A binder to this site on cytochrome c from Oxalobacteraceae had to meet a chemically mixed surface, where nonpolar side chains lay among acidic, basic and polar groups on helices and loops. Covering a nonpolar group releases water favorably, whereas covering a charged or polar one carries a cost unless the binder supplies a partner for it. The binder here was a nanobody (VHH). All structures and outcomes were computed rather than measured, so every effect on binding should be read as a prediction.

Target sequence: MINLNKLMQKLVLAALALSAQAVLAQDTLEAGKKLFTESAVPACALCHRLKHADAAGEIGPVLDELRPDAAQVEKAIRNGIGQMPAFTTLSESDIKLLAKYVSEVAGK

Starting nanobody: QLQLVESGGGLVQAGGSMRLSCAASGSISNYIMGWHRQAPGKQRELVAAIFDGFYSYDDSVKGRFTISRDNTKNTVYLQMNSLKVEDTAVYYCARRDNGPAGQKYWGQGTQVTVSS

Here is the predicted structure of the unmutated complex.
Amino acid sequence: MINLNKLMQKLVLAALALSAQAVLAQDTLEAGKKLFTESAVPACALCHRLKHADAAGEIGPVLDELRPDAAQVEKAIRNGIGQMPAFTTLSESDIKLLAKYVSEVAGK
Amino acid sequence: QLQLVESGGGLVQAGGSMRLSCAASGSISNYIMGWHRQAPGKQRELVAAIFDGFYSYDDSVKGRFTISRDNTKNTVYLQMNSLKVEDTAVYYCARRDNGPAGQKYWGQGTQVTVSS
Repeated sequence: MINLNKLMQKLVLAALALSAQAVLAQDTLEAGKKLFTESAVPACALCHRLKHADAAGEIGPVLDELRPDAAQVEKAIRNGIGQMPAFTTLSESDIKLLAKYVSEVAGK
Repeated sequence: QLQLVESGGGLVQAGGSMRLSCAASGSISNYIMGWHRQAPGKQRELVAAIFDGFYSYDDSVKGRFTISRDNTKNTVYLQMNSLKVEDTAVYYCARRDNGPAGQKYWGQGTQVTVSS
């Protein structure tokens, strides 16, 4: 006979783990959106269109169409490219979070 | 008016290779250039895009397709390797202008048919 208490404990632990993953994913998206719209100087949203961030910038390429991966976003942020400046005041963790955010939400 | 003319499509055996070209009547610098495809009964989907040194690929073509450009010839390329039957589609070149009112220009399309 199956131990119902042990099975219930496994089901509860699995549900808690799924809920924690969803909360962490939402926090990452909110933190990335804040970096994209508010914390970077100049704000990424002033130059780029990105639907998830409600960004309608007209100067740079539309990120929903370009859909860069995280490594490409990191390089652009660190080094700049053309009219896009290097963002030398962002911490390494902020750069990685921003790159993860953009790469995950662009075109989706 | 900008015109985009695709060439290089045709019939190819599965596992084979094909290179598509898109000749533009004007500059392609500083714009997103892209390849899209539309299989019968499906919506047009982005296959690859390029802007300056930035590029992306749909997951179904990563490692098999390569987008490139030659700004001096105003031409964009799609090198397609290890072709599969599911790559069969009409392939369209596109240029996306910047800004919310920016126009997207389309070529007439070129048929790619992959036979097994």

Residues were numbered sequentially along each chain, without an antibody numbering scheme. Each mutant was made from the best design up to that point, called the reference, and ranked against it.

## Mutant 1: positions 96 and 99

Two CDR3 mutations, R to W at position 96 and G to N at position 99, together ranked worse than the starting design and were dropped. Binder R96 had formed a salt bridge with target E65, and the backbone of G99 had hydrogen-bonded to target R49. The mutant could not be placed reliably, so its contacts were unknown. Losing the positive charge was a plausible cause, but neither mutation was isolated.

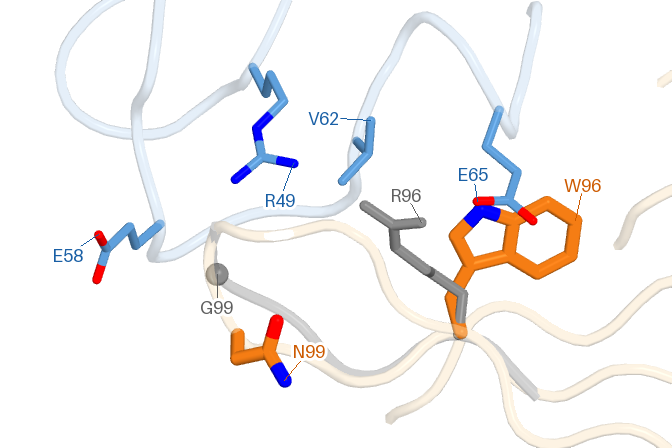
R to W at position 96 and G to N at position 99, laid onto the reference pose, with old side chains gray, new ones orange and target R49, E58, V62 and E65 blue. Only one of the repeated predictions is pictured each time, with dashes for its possible hydrogen bonds; only those that persist from model to model count as bonds in the text.

## Mutant 2: position 53

Changing G to S at position 53, in CDR2, left the ranking about the same. Glycine had only grazed target Q72, and serine grazed both Q72 and K75. The added hydroxyl found no steady partner on the target, and the reference kept its glycine.

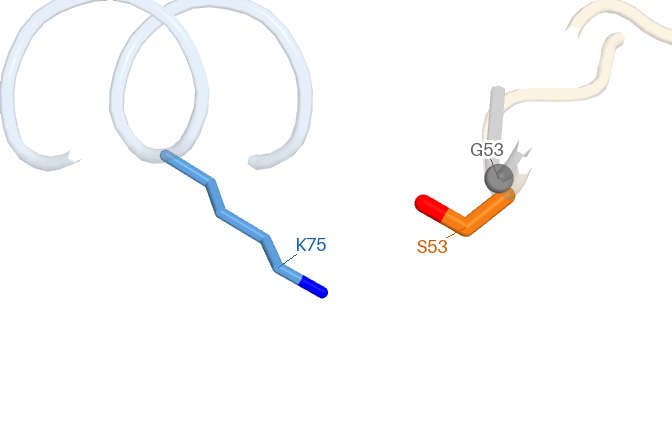
G to S at position 53, with target K75.

## Mutant 3: position 102

With G to L at position 102, in CDR3, the design ranked better and became the reference. Glycine had made no lasting contact, whereas leucine rested against target R49, whose side chain offers a hydrocarbon stem as well as a charge. Binder N98 also gained a hydrogen bond to the backbone of target I59, suggesting that the new side chain helped settle the loop.

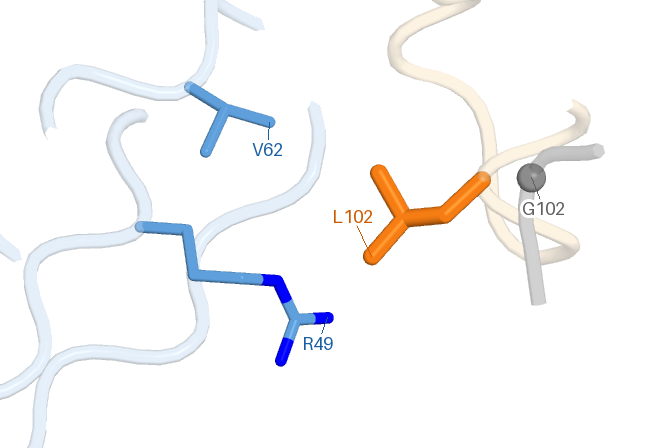
G to L at position 102, with target R49 and V62.

## Mutant 4: position 100

The CDR3 mutation P to H at position 100 ranked level with the reference and was not kept. Like proline, histidine lay against target E58, and it added hydrogen bonds to that residue through both backbone and side chain. Binder G99 gained a backbone bond to E58 too. These bonds may have done little more than replace bonds to water.

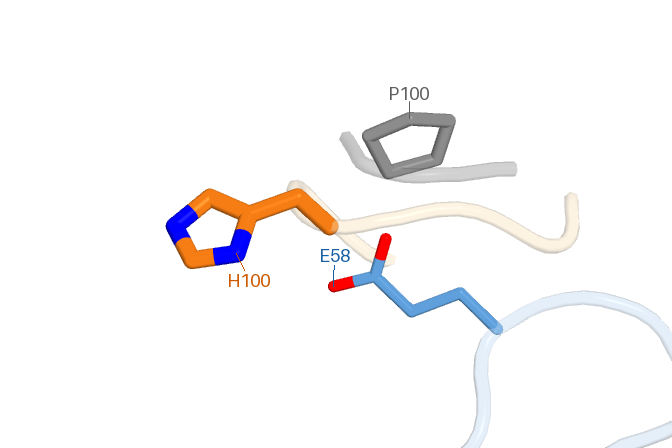
P to H at position 100, with target E58.

## Mutant 5: position 54

In CDR2, F to Y at position 54 made no clear difference to the ranking, so phenylalanine stayed. The old ring had packed against target Q72, A76 and I81. Tyrosine kept all three and also reached K75, so the two rings appeared to do much the same job.

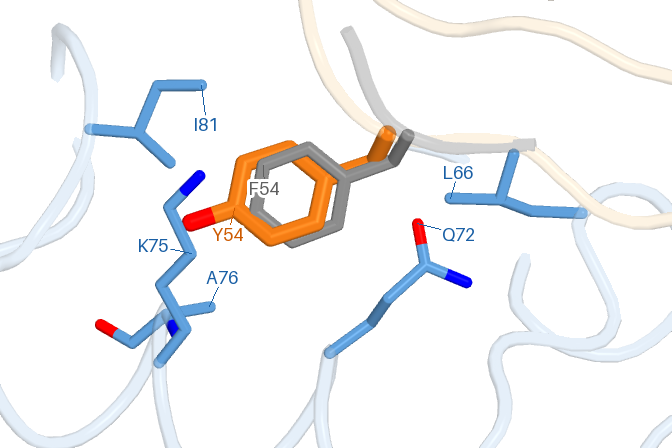
F to Y at position 54, with target L66, Q72, K75, A76 and I81.

## Mutant 6: position 102

A mutant carrying L to Q at position 102 ranked about the same, and leucine was retained. Glutamine leaned on target R49 as leucine had, while binder G99 gained a backbone-to-backbone hydrogen bond with target E58. Since a polar side chain served equally well, reach probably mattered more here than strict hydrophobicity.

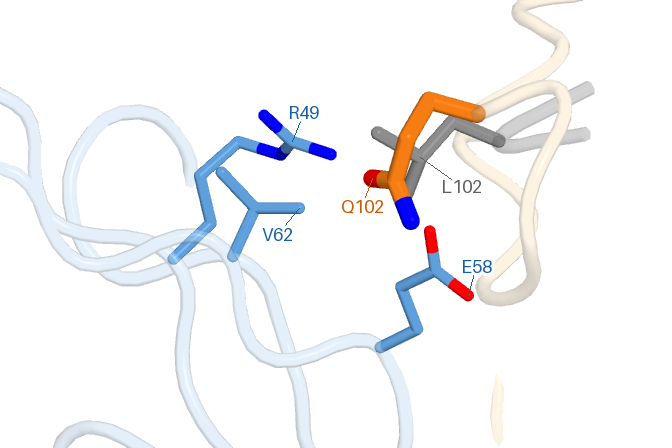
L to Q at position 102, with target R49, E58 and V62.

## Mutant 7: position 54

The mutation F to N at position 54 ranked lower and was discarded. Asparagine touched target L66 but gave up the ring's packing against Q72, A76 and I81. Given that tyrosine had been tolerated, the likely requirement was a broad side chain able to span the target helix and the adjoining loop, which a small amide could not do.

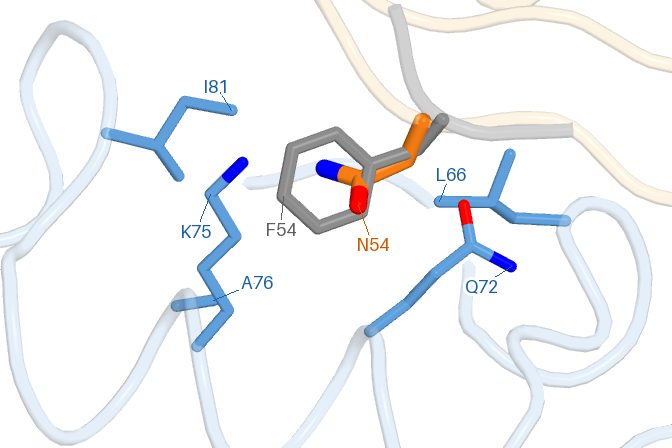
F to N at position 54, with target L66, Q72, K75, A76 and I81.

## Mutant 8: position 51

After F to D at position 51, in CDR2, the design ranked worse, and the reference stood. Phenylalanine had covered target P61 and L66, which aspartate hardly reached, and neighboring binder D52 lost its contact with target I81. A short, charged side chain was probably a poor match for two nonpolar residues that could not compensate it for lost water.

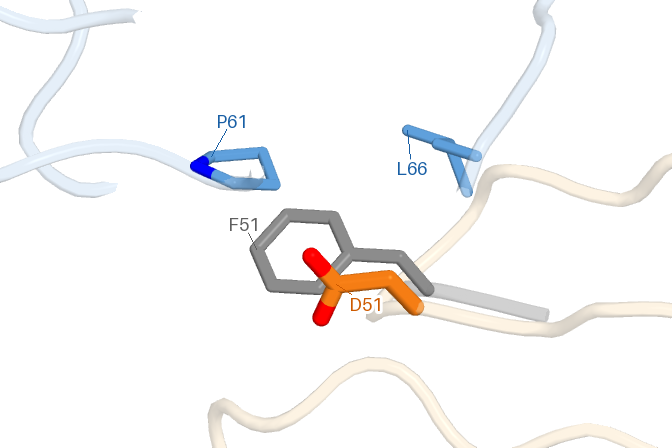
F to D at position 51, with target P61 and L66.

## Mutant 9: position 96

On its own, R to G at position 96 ranked lower, so arginine remained. Its packing and salt bridge with target E65 disappeared, and glycine made no stable contact in their place. Binder N98 also lost its hydrogen bond to the backbone of target I59. The arginine therefore seemed both to pair with the acid and to support the rest of CDR3.

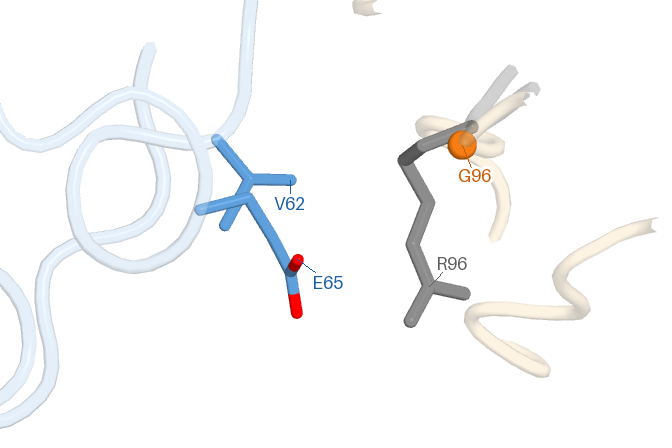
R to G at position 96, with target V62 and E65.

## Mutant 10: positions 54 and 98

Combining F to Y at position 54 with N to T at position 98 gave a design that ranked higher, and both mutations were carried forward. Y54 kept the ring's contacts, added target L66 and hydrogen-bonded to the backbone of target A76. In CDR3, T98 traded asparagine's hydrogen bond to target I59 for packing against it, and stayed on G60. Binder R96 gained contact with target V62, and binder G99 and L102 with target E58.

Tyrosine alone had made no difference on the same reference, so the gain appeared to need T98, either by itself or together with Y54.

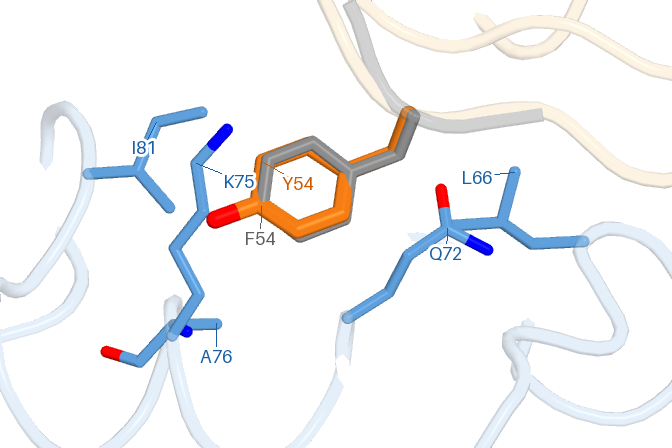
F to Y at position 54, with target L66, Q72, K75, A76 and I81.

## Mutant 11: position 50

The design with I to V at position 50, in CDR2, ranked worse and was set aside. Both residues merely brushed target L66, so direct contact did not explain the result. Binder Y54 did lose its packing against L66, which hinted that isoleucine helped hold CDR2 in position.

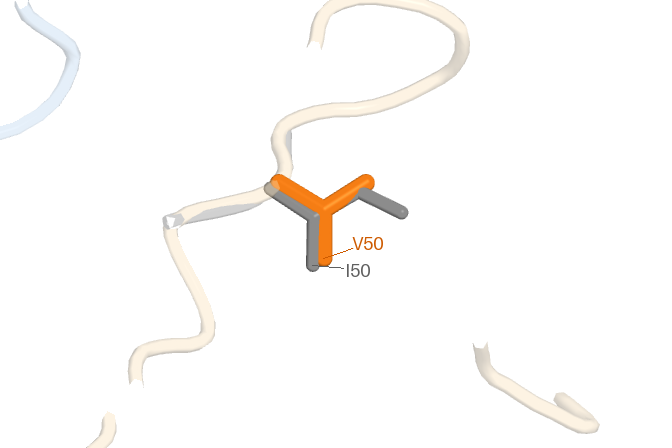
I to V at position 50, with no target residue near enough to be drawn.

## Mutant 12: positions 53 and 55

Paired in CDR2, G to L at position 53 and Y to N at position 55 ranked lower, and neither was kept. L53 lacked even glycine's faint contact with target Q72, and N55 lost the backbone hydrogen bond that tyrosine had made to it. Binder Y54 came away from target L66, although binder D58 gained a salt bridge with target R67. The loop may have shifted, but either mutation could have been responsible.

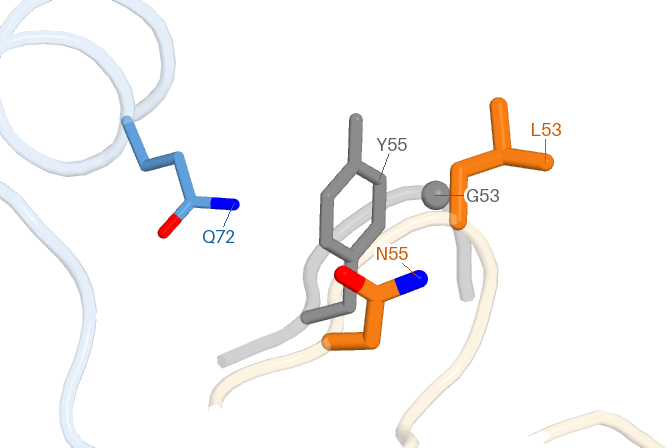
Y to N at position 55 and G to L at position 53, with target Q72.

## Mutant 13: position 32

In CDR1, I to L at position 32 ranked better and gave the new reference. Isoleucine had packed against target P61, V62, E65 and L66, and leucine kept all but P61. Binder R96 stopped packing against E65 while retaining the salt bridge. These losses did not account for the improvement; leucine, which branches farther from the backbone, may simply have fitted with less strain.

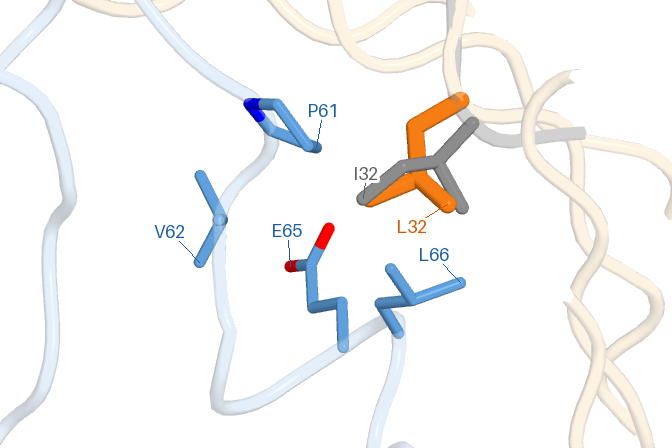
I to L at position 32, with target P61, V62, E65 and L66.

## Mutant 14: position 102

Mutating L to V at position 102 produced a design that ranked lower, and leucine stayed. In the reference, L102 now reached target R49, E58 and V62, but valine contacted only the first two. A close approach between the positive charges of binder R96 and target R49 also vanished, without rescuing the mutant. As with glycine and glutamine, the result fitted a need for side-chain length.

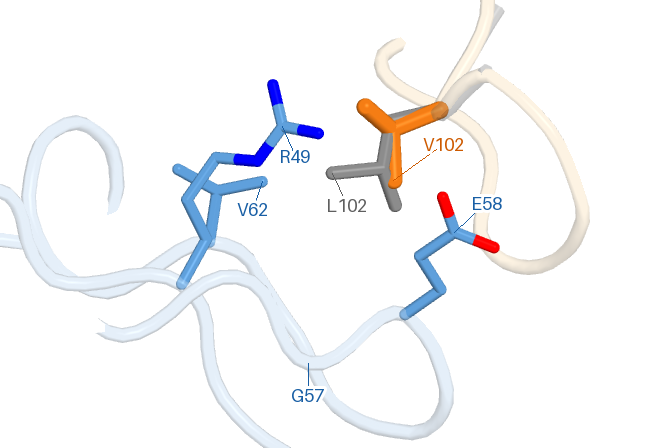
L to V at position 102, with target R49, G57, E58 and V62.

## Mutant 15: position 32

With L to W at position 32, the design ranked far worse and was rejected. Leucine had nestled against target V62, E65 and L66, whereas the tryptophan mutant yielded no dependable model of the complex. A space that accepted isoleucine and leucine was probably too tight for an indole ring.

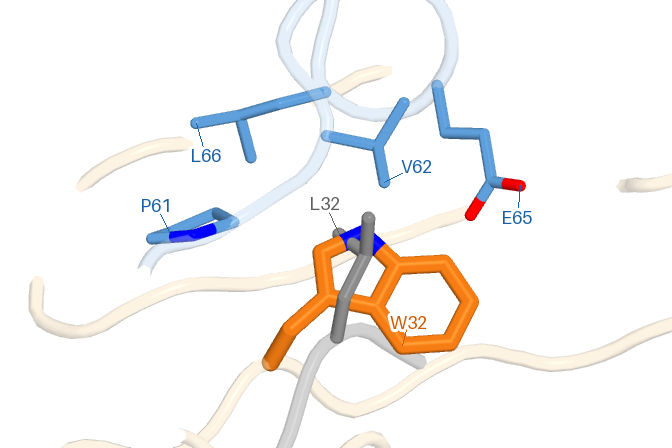
L to W at position 32, with target P61, V62, E65 and L66.

## Mutant 16: positions 49 and 56

The CDR2 mutations A to R at position 49 and S to R at position 56 ranked far lower as a pair, leaving the reference unchanged. Binder A49 had lightly touched target E65 and L66, while S56 had hydrogen-bonded to the L66 backbone and lain against target R67. The mutant's placement was too uncertain to assign contacts. Crowding by two long side chains and repulsion from R67 were both plausible, and the two mutations could not be judged separately.

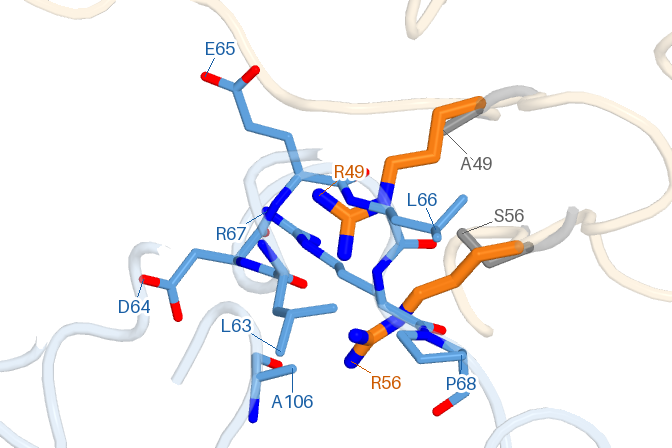
S to R at position 56 and A to R at position 49, laid onto the reference pose, with target L63, D64, E65, L66, R67, P68 and A106.

## Mutant 17: positions 55 and 100

Together, Y to T at position 55 and P to G at position 100 ranked far worse and were not adopted. Their own contacts hardly changed: T55 kept the backbone hydrogen bond to target Q72, and G100 skimmed target E58 as proline had. Binder Y54, however, lost its packing against target L66 and A76 and its hydrogen bond to A76, while binder D58 gained a salt bridge with target R67. A displaced Y54 or a more flexible CDR3 could have contributed.

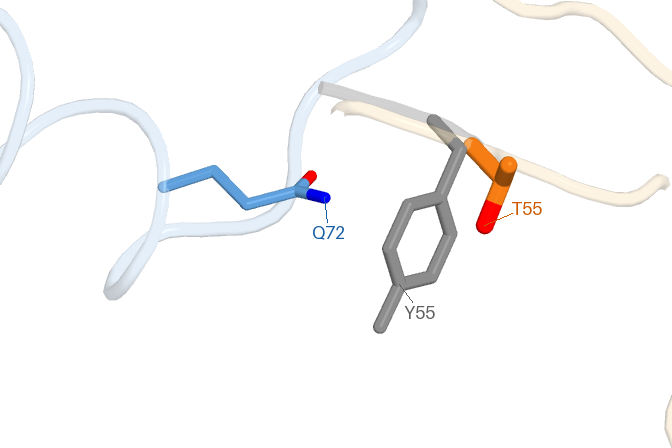
Y to T at position 55, with target Q72.

## The resulting design

Mutant 13 was the best overall and ranked far better than the start, with a confidently predicted interface. It carried I to L at position 32, F to Y at position 54, N to T at position 98 and G to L at position 102.

Final nanobody: QLQLVESGGGLVQAGGSMRLSCAASGSISNYLMGWHRQAPGKQRELVAAIFDGYYSYDDSVKGRFTISRDNTKNTVYLQMNSLKVEDTAVYYCARRDTGPALQKYWGQGTQVTVSS

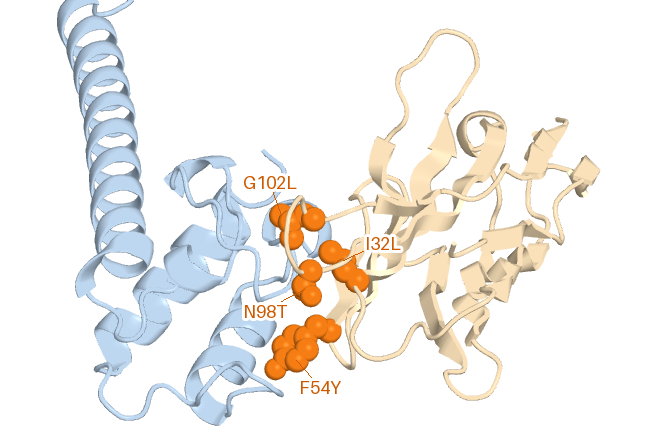
The whole final complex, with the target pale blue, the binder pale orange and the side chains that differ from the start as orange spheres.

## What the predictions favored

The predictions favored close-fitting nonpolar cover for target P61, V62 and L66, supplied by leucine at binder position 32 and phenylalanine at 51. They also favored an aromatic ring at 54, spanning target Q72, A76 and I81. In CDR3, the preferred arrangement had threonine at 98 against target I59 and G60, tested only alongside Y54, and a side chain at 102 with the reach of leucine or glutamine.

Around this packing, binder R96 and K104 paired with target E65, although only position 96 was varied. Modeled hydrogen bonds tied binder S56 to target L66, the Y55 backbone to target Q72, and the CDR3 backbone to target E58.

The changes to avoid were tryptophan at 32, small polar or acidic residues in place of the rings at 51 and 54, removal of the arginine at 96, and shortening to valine at 50 or 102. Paired arginines at 49 and 56 were also disfavored, as were both double mutants that replaced Y55. Extra hydrogen bonds or salt bridges did not by themselves ensure better predicted binding.